# Case study: a nanobody against a DUF6894 domain-containing protein

The target is a DUF6894 domain-containing protein from *Rhizobium* sp. BK313; the sequence shown may be a single domain of it.

Target sequence: MTKVFFTTTDKDGVIVGDTGYDYPDLIAAIAQAKATLAEMASDNIPLQAGDVLSVSIENVRRDTVATMRLVFQIEFPTSAV

Starting nanobody (VHH) sequence: QVQLVESGGGLVQAGGSLRLSCAASRSTRIPQYMGWYRQAPGKQRELVADISISGVTAYADSVKGRFTIARDNAKNTAYLQMNSLKPEDTAVYYCNAIFFRSKELSLWGQGTQVTVSS

Computed backbone of the complex, before any changes:
Amino acid sequence: MTKVFFTTTDKDGVIVGDTGYDYPDLIAAIAQAKATLAEMASDNIPLQAGDVLSVSIENVRRDTVATMRLVFQIEFPTSAV
Amino acid sequence: QVQLVESGGGLVQAGGSLRLSCAASRSTRIPQYMGWYRQAPGKQRELVADISISGVTAYADSVKGRFTIARDNAKNTAYLQMNSLKPEDTAVYYCNAIFFRSKELSLWGQGTQVTVSS
């Protein structure tokens, strides 16, 4: 088991979690962070081009060990614009 | 970063009332859940009341009918109205906010002492 902390960043602010959660390993913690990112994406609709949502995973020493980002982009083909 | 700011505790005689407040500062994100837990000396922290973003409430049996939880989402603040206080309500009361439906991100307030004398 490994204890991790989550930090989220979006247009509404930065939330630095103060509760640690136990996971079998970092892969399991990343799976949770992906689920949290999906929830953040749903909550931030409508999205603007260039919007970035992130979830960071920290160990018990508060070192960041992974960061996951979702970036919203709108691309227009040159001939279509 | 987001912080929880608590107020409203203190010393009160039995039968009296107090109102606790908890504001989620420096964020426009509205927590999915806000609530209070309490911990008396030598006891485990226990849920007192919580309220969802849509206004659904839950109470510990020991406080039903005496305590009322409410929230003002525009101010990002929750309130606990504590009426008919008893000496057994004496504890440190901690505000808790849970920001996501998955519940993997929460914040705790610093704690507010509530003391009920008989």
């Amino acid at each position: 088991m490994t204890k991790v902390f989550f930090t989220t960043t979006d247009k509404d602010g930065v939330i630095v979690g103060d509760t640690g959660y136990d996971y079998p390993d970092l892969i399991a913690a990343i799976a949770q962070a992906k689920a949290t990112l999906a929830e953040m994406a749903s909550d931030n609709i409508p999205l603007q081009a260039g919007d970035v949502l992130s979830v960071s995973i920290e160990n018990v020493r508060r070192d960041t060990v992974a960061t996951m980002r979702l970036v919203f982009q709108i691309e227009f083909p040159t001939s279509a614009v | 970063q987001v912080q929880l700011v608590e107020s409203g505790g203190g010393l009160v005689q039995a039968g009296g009332s107090l109102r606790l407040s908890c504001a989620a500062s420096r964020s426009t994100r509205i927590p999915q859940y806000m609530g209070w837990y309490r911990q008396a000396p030598g006891k485990q922290r226990e849920l007192v009341a919580d309220i969802s973003i849509s206004g659904v409430t839950a109470y510990a049996d020991s406080v039903k009918g005496r305590f009322t939880i409410a929230r003002d989402n525009a101010k990002n603040t929750a309130y606990l109205q504590m009426n008919s206080l008893k000496p057994e309500d004496t504890a440190v009361y901690y505000c808790n906010a849970i920001f996501f439906r998955s519940k993997e991100l929460s914040l705790w307030g610093q704690g507010t002492q509530v003391t009920v004398s008989s």

Every structure and every statement about binding here is a computational prediction, not a measurement, and whether any of these designs binds in reality is unknown. Residues are numbered sequentially along each chain, not by an antibody numbering scheme.

## CDR3 against the strands: position 105

The first design is L105V, in CDR3 of the binder. It binds the target about equally well, probably. In the starting nanobody, the current lead, L105 lies against the target's strand residues F6, T8 and I15 and the loop residue G17. V105 keeps T8 and I15 but gives up F6 and G17, while the binder's W108 gains contact with the target's D18. Valine is smaller than leucine but still hydrophobic, which may be why so little changes. The starting nanobody remains the current lead.

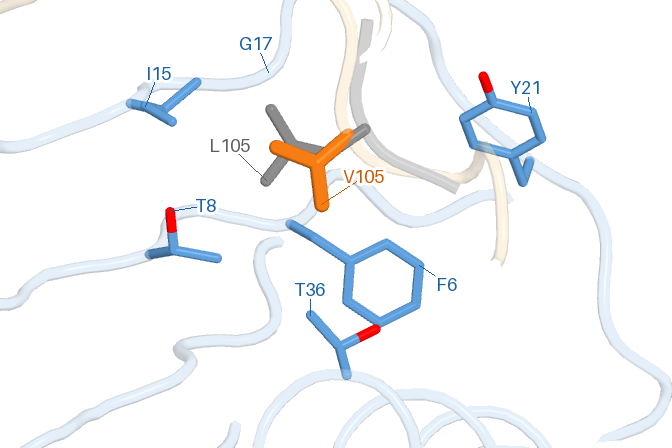
L105V in close-up, with the old side chain in gray, the new one in orange and target residues F6, T8, I15, G17, Y21 and T36 in blue. Only one of the repeated predictions is pictured each time, with dashes for its possible hydrogen bonds; some don't hold up in repeat predictions, and the text doesn't count them.

## The arginines of CDR3 and CDR1

The next design, R101G, also changes CDR3. Once it is adopted, the binder is predicted to hold the target far more loosely. In the current lead, R101 lies along the target's helix: its backbone hydrogen-bonds to E39, and its side chain rests on E39 and forms salt bridges with E39 and D43. Glycine has no side chain to supply that positive charge, a likely reason for the loss. The prediction does not settle G101 into a dependable position, so no new contacts can be read. The lead is unchanged.

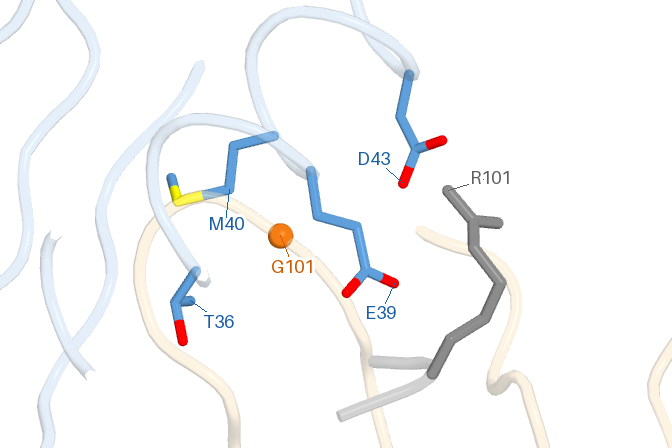
R101G laid onto the earlier design's pose, beside target residues T36, E39, M40 and D43.

R29E moves to CDR1. Applied to this binder, it yields a much looser binder of the target, by prediction. R29 in the current lead forms salt bridges with the target's D10, on a strand, and D43, on the helix, and also lies against D12 in a loop. Glutamate reverses the charge in the midst of these acids, so repulsion probably replaces attraction. The variant has no reliable predicted placement, and the starting nanobody is kept.

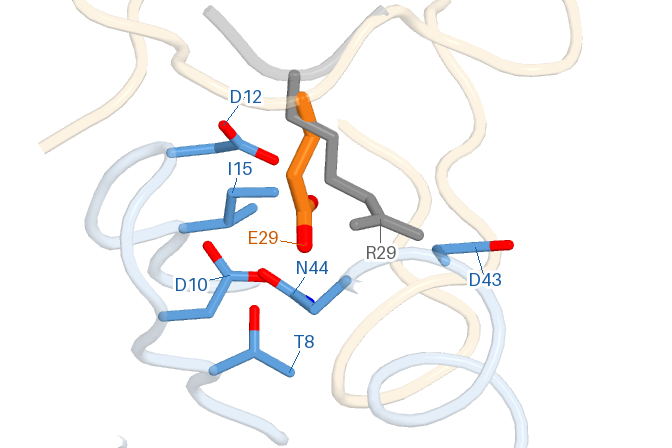
R29E laid onto the earlier design's pose, beside target residues T8, D10, D12, I15, D43 and N44.

R29A tests the same position with a small, neutral side chain. Bearing this substitution, the binder is expected to bind the target far less strongly. The contacts at stake are again the salt bridges with D10 and D43 and the contact with D12. Alanine introduces no negative charge, so repulsion is not needed to explain this result; losing the arginine's positive charge and reach may be enough. Here too the predicted placement is unreliable, and the lead stays as it was.

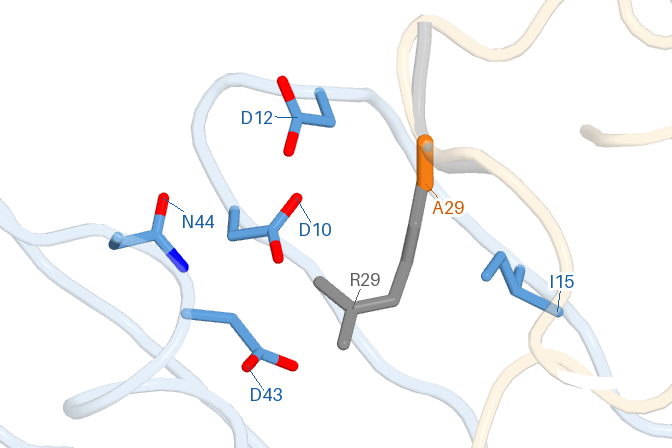
R29A laid onto the earlier design's pose, beside target residues D10, D12, I15, D43 and N44.

## The end of CDR3: positions 105 to 107

L107E lies near the end of CDR3. The variant binds the target much worse, probably. In the current lead, L107 makes a hydrophobic contact with the target's strand residue I15. Glutamate brings a negative charge to a site close to the target's D18, and repulsion there is a plausible cause. No trustworthy arrangement is predicted for E107, so this remains an inference. The starting nanobody is still the lead.

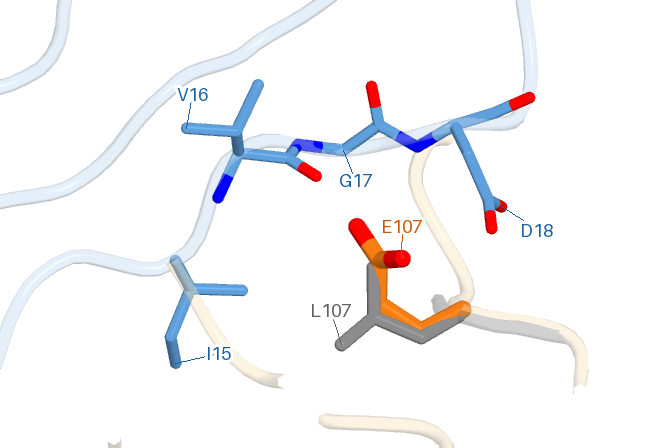
L107E laid onto the earlier design's pose, beside target residues I15, V16, G17 and D18.

L105F returns to the position first tried as valine. Once phenylalanine is adopted, the binder is predicted to bind the target more loosely. L105 touches F6, T8, I15 and G17; F105 keeps F6 and T8, leaves I15 and G17, and reaches the target's T36 and V55 instead. The neighboring S106 also loses its backbone-to-backbone hydrogen bond with D18. The larger, rigid aromatic ring probably fits less well in the space leucine occupied. The lead does not change.

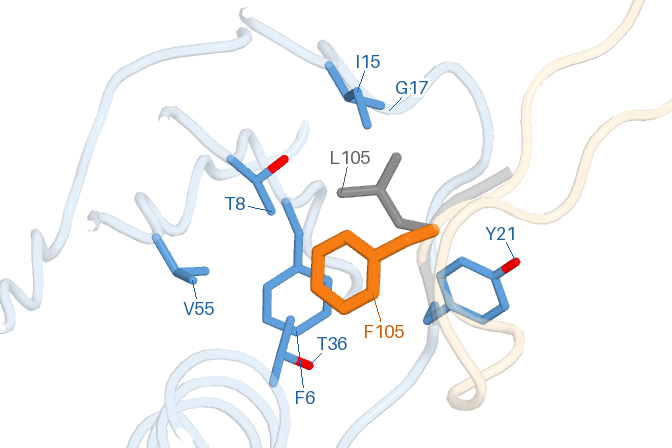
L105F in close-up, with target residues F6, T8, I15, G17, Y21, T36 and V55.

L105S places a small polar side chain at the same site. Applied to this binder, it yields a far looser binder of the target, by prediction. Leucine's contacts with F6, T8, I15 and G17 are the ones at risk, and serine can offer little hydrophobic surface in exchange. That loss is the likely explanation, although the variant's own position is too uncertain to show which contacts survive. The starting nanobody is retained.

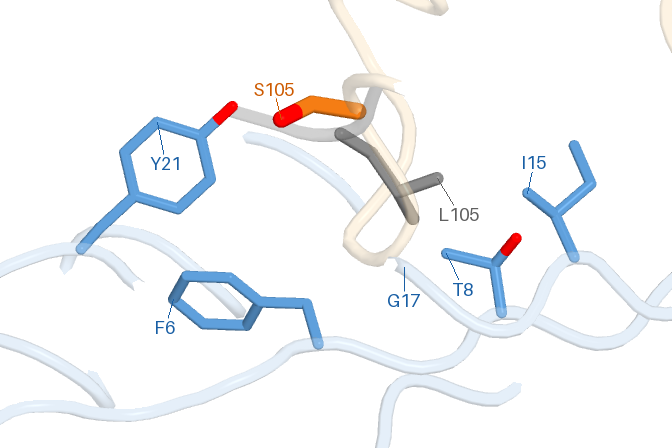
L105S laid onto the earlier design's pose, beside target residues F6, T8, I15, G17 and Y21.

L107D puts the shorter acid at position 107. Bearing it, the binder is predicted to bind the target far less strongly. As with glutamate, the hydrophobic side chain facing I15 is replaced by a negative charge near D18, and the same repulsion may be responsible. The prediction again gives no firm placement for the variant, and the lead is unchanged.

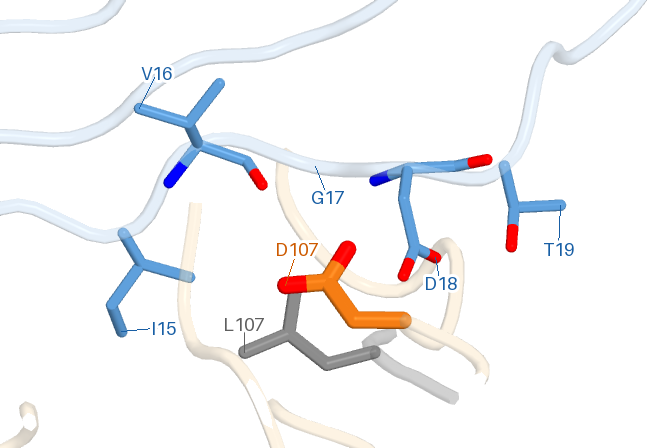
L107D laid onto the earlier design's pose, beside target residues I15, V16, G17, D18 and T19.

L105I exchanges leucine for its isomer. The variant binds the target about equally well, probably. I105 retains F6, T8 and I15, drops G17 and touches the helix residue T36. The side chain remains aliphatic and similar in size, which plausibly preserves the fit. The starting nanobody stays in place as the lead.

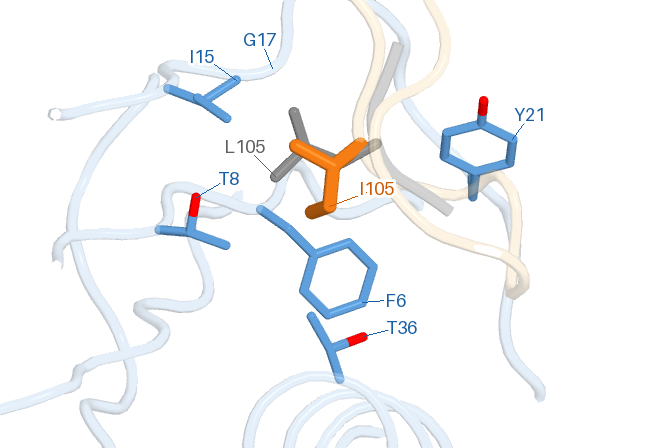
L105I in close-up, with target residues F6, T8, I15, G17, Y21 and T36.

S106D changes the residue between those two positions. Once it is adopted, the binder is predicted to bind the target more tightly. S106 has a backbone-to-backbone hydrogen bond with D18 and another hydrogen bond to T19, both in a target loop. D106 shows the same pair, so the listed contacts do not explain the gain. It is also notable that an acid is accepted here, so close to D18. S106D becomes the current lead.

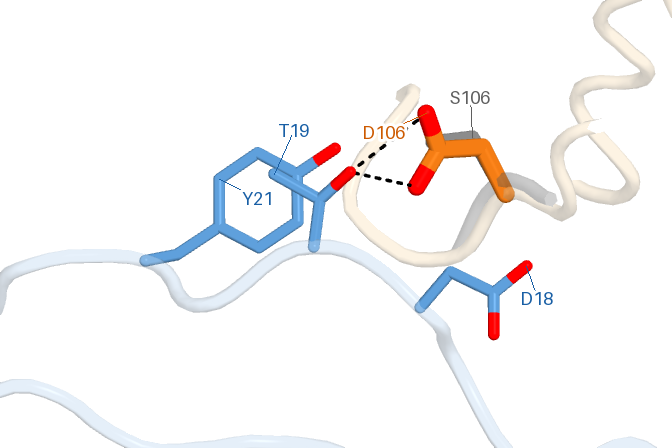
S106D in close-up, with target residues D18, T19 and Y21.

## The middle of CDR3: positions 104 and 100

E104L is made on the S106D design. It yields a binder predicted to be equivalent to the current lead. E104 lies against the target's F6, on a strand, and Q32, on the helix, and L104 keeps both. Elsewhere, the binder's V2 loses its backbone hydrogen bond with V14 and its contact with I15. The unchanged local contacts suggest that the glutamate's charge contributes little here. S106D remains the lead.

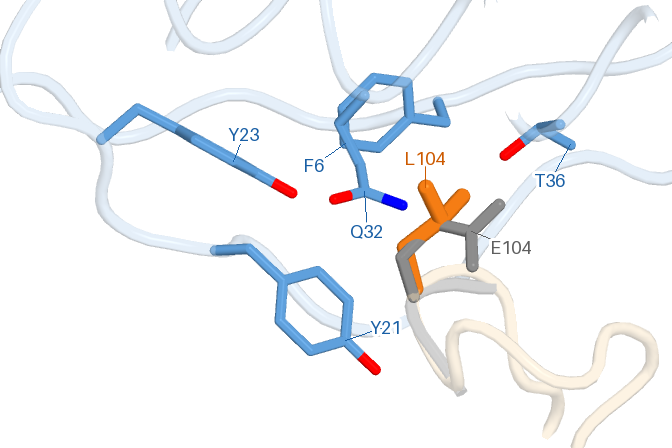
E104L in close-up, with target residues F6, Y21, Y23, Q32 and T36.

F100K replaces an aromatic residue with a charged one. Bearing it, the binder is expected to bind the target far less strongly. F100 covers T8 on a strand and T36, E39 and M40 on the helix. K100 keeps T36 and E39, loses T8 and M40, and forms a salt bridge with D43. Yet R29 gives up its own salt bridge with D43, turning to hydrogen bonds with T8 and the backbone of G13, and L105 loses G17. The new charge pairing probably cannot repay the lost aromatic surface. The lead is kept.

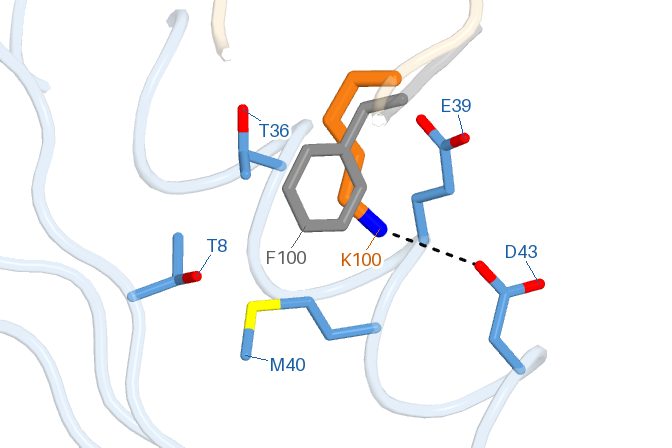
F100K in close-up, with target residues T8, T36, E39, M40 and D43.

E104N gives position 104 a smaller, neutral but polar side chain. This variant binds the target better, probably. N104 keeps the contacts with F6 and Q32 and adds a hydrogen bond to T36 on the helix, while W108 loses its hydrogen bond to T19. The added bond is a reasonable explanation, since leucine, also uncharged, made no such bond and brought no gain. The current lead now carries S106D + E104N.

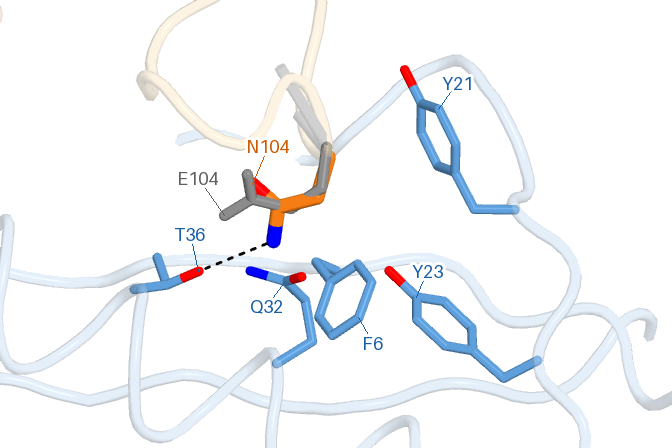
E104N in close-up, with target residues F6, Y21, Y23, Q32 and T36.

## Position 107, between I15 and D18

L107K brings a positive charge to the end of CDR3. Once it is adopted, the binder is predicted to bind the target as before. L107 touches only I15; K107 keeps that contact, lies against D18, forms a salt bridge with it and hydrogen-bonds through its side chain to the backbone of V16. These additions look favorable, but the contacts do not show what offsets them. The lead stands.

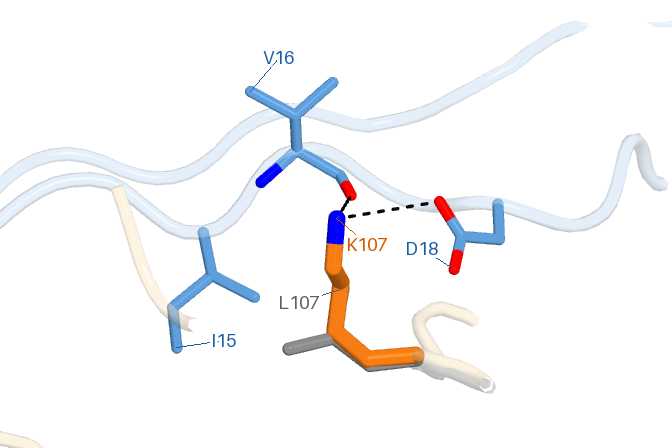
L107K in close-up, with target residues I15, V16 and D18.

L107I keeps the site hydrophobic. Applied to this binder, it yields a predicted equivalent of the current lead. I107 contacts D18 instead of I15. Nearby, D106 gains a hydrogen bond to Y21 and loses one to the backbone of T19. These small exchanges may simply balance. The S106D + E104N design is retained.

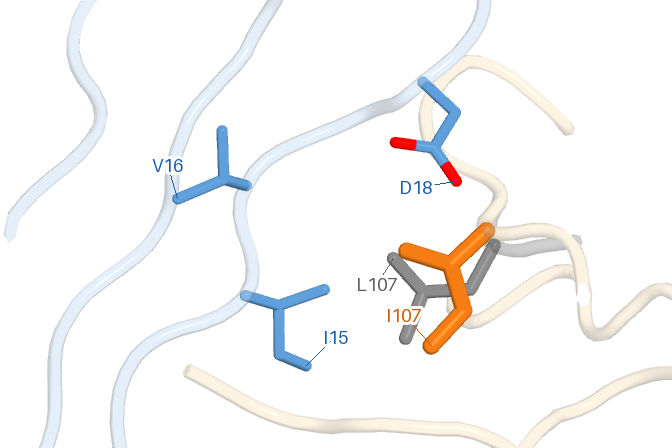
L107I in close-up, with target residues I15, V16 and D18.

L107T offers a smaller, polar side chain. Bearing it, the binder is predicted to bind the target with unchanged strength. T107 also trades I15 for D18, and D106 again loses its bond to the backbone of T19. At the other side of the interface, Q1 gains V14, while S27 and T28 gain hydrogen bonds with the backbone of D12. Since an uncharged polar residue is tolerated, contact with I15 seems dispensable at this position. The lead does not change.

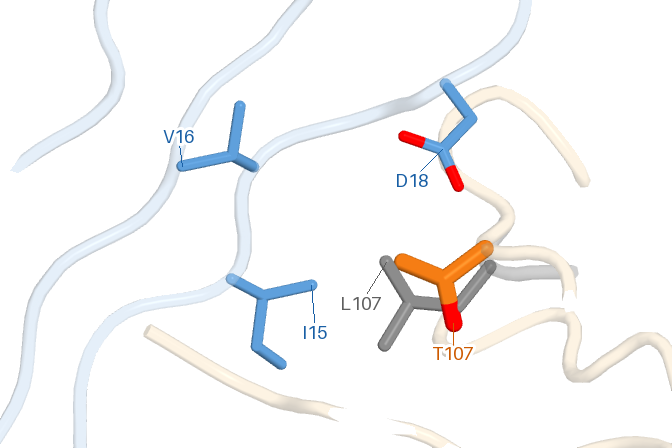
L107T in close-up, with target residues I15, V16 and D18.

## Facing the helix and the strands: positions 102 and 105

S102T adds a methyl group at a CDR3 position facing the target's helix. The variant binds the target better, probably. S102 hydrogen-bonds to Q32. T102 bonds to Q32 through its backbone, touches A35 and adds a hydrogen bond to T36; D106 also gains one to Y21. The extra methyl group probably helps fill the space beside A35 while the hydroxyl is kept. The current lead becomes S106D + E104N + S102T.

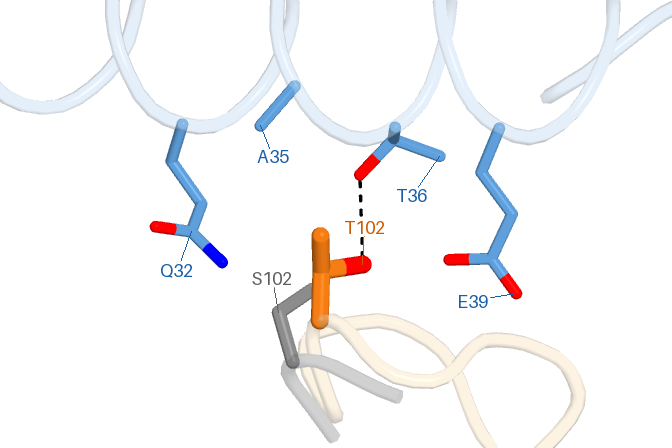
S102T in close-up, with target residues Q32, A35, T36 and E39.

L105M tests a flexible, unbranched side chain on this new lead. Once it is adopted, the binder is predicted to bind the target more loosely. L105 now touches F6, T7, T8, I15 and G17; M105 loses only G17, and D106 loses its bond to Y21. Valine and isoleucine also gave up G17 without a predicted penalty, so that loss alone is a poor explanation. Methionine's flexibility may contribute. The lead is kept.

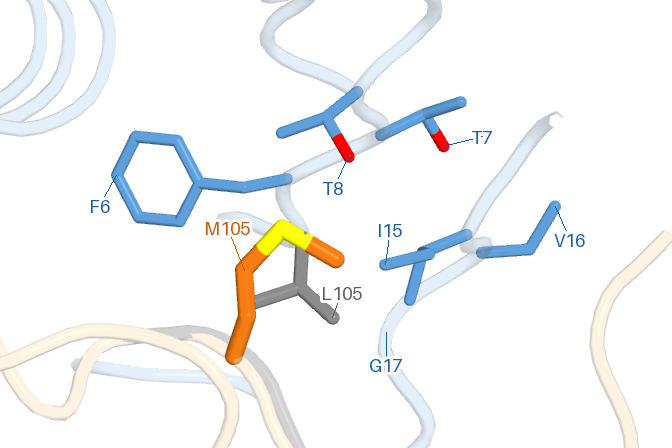
L105M in close-up, with target residues F6, T7, T8, I15, V16 and G17.

L105S is repeated on the improved background. It again yields a far looser binder of the target, by prediction. The hydrophobic contacts with F6, T7, T8, I15 and G17 are at stake, and serine's small polar side chain is probably a poor substitute, as it was in the starting nanobody. No dependable placement is predicted, and the lead stays.

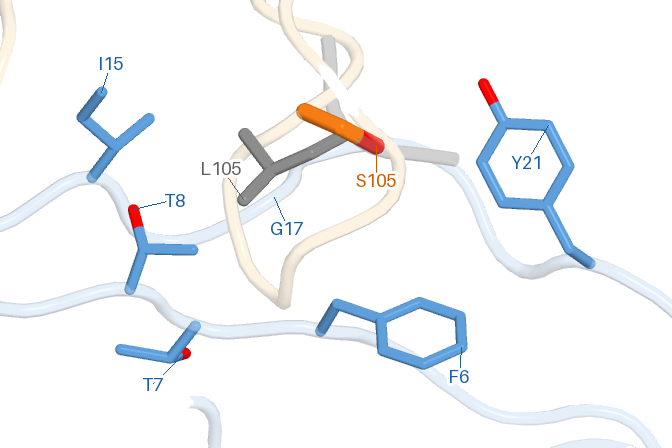
L105S laid onto the earlier design's pose, beside target residues F6, T7, T8, I15, G17 and Y21.

The overall best design is therefore S106D + E104N + S102T, predicted to bind far more strongly than the starting nanobody.

Final binder sequence: QVQLVESGGGLVQAGGSLRLSCAASRSTRIPQYMGWYRQAPGKQRELVADISISGVTAYADSVKGRFTIARDNAKNTAYLQMNSLKPEDTAVYYCNAIFFRTKNLDLWGQGTQVTVSS

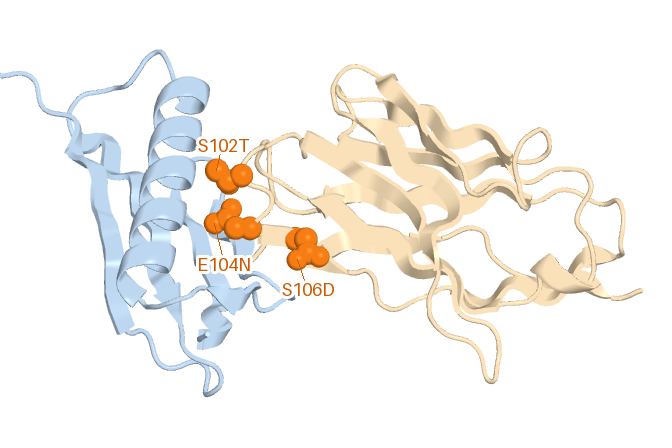
The whole final complex, with the target in pale blue, the binder in pale orange and the side chains changed from the start, S106D, E104N and S102T, as orange spheres.

## What this target wants from a binder

The predictions favor positive charge facing the target's acids. R29, near D10 and D43, and R101, near E39 and D43, each appear essential among the changes tried: neither alanine nor glutamate replaces the first, nor glycine the second.

Between these charges, the predictions favor hydrophobic surface. Position 100 wants its aromatic ring against T8, T36, E39 and M40; lysine is a poor exchange even with a new salt bridge. Position 105 wants a compact aliphatic side chain against the strands. Leucine, valine and isoleucine are about equal there, phenylalanine and methionine are worse, and serine is far worse.

Along the helix, small polar side chains do well: asparagine at 104 and threonine at 102, each with a predicted hydrogen bond to T36. At 106, aspartate is favored over serine, for reasons the contacts leave open. Position 107 is permissive toward leucine, isoleucine, threonine and lysine, but acids are best avoided there, probably because D18 is near. The lesson on acids is thus local: one position accepts what its neighbor does not.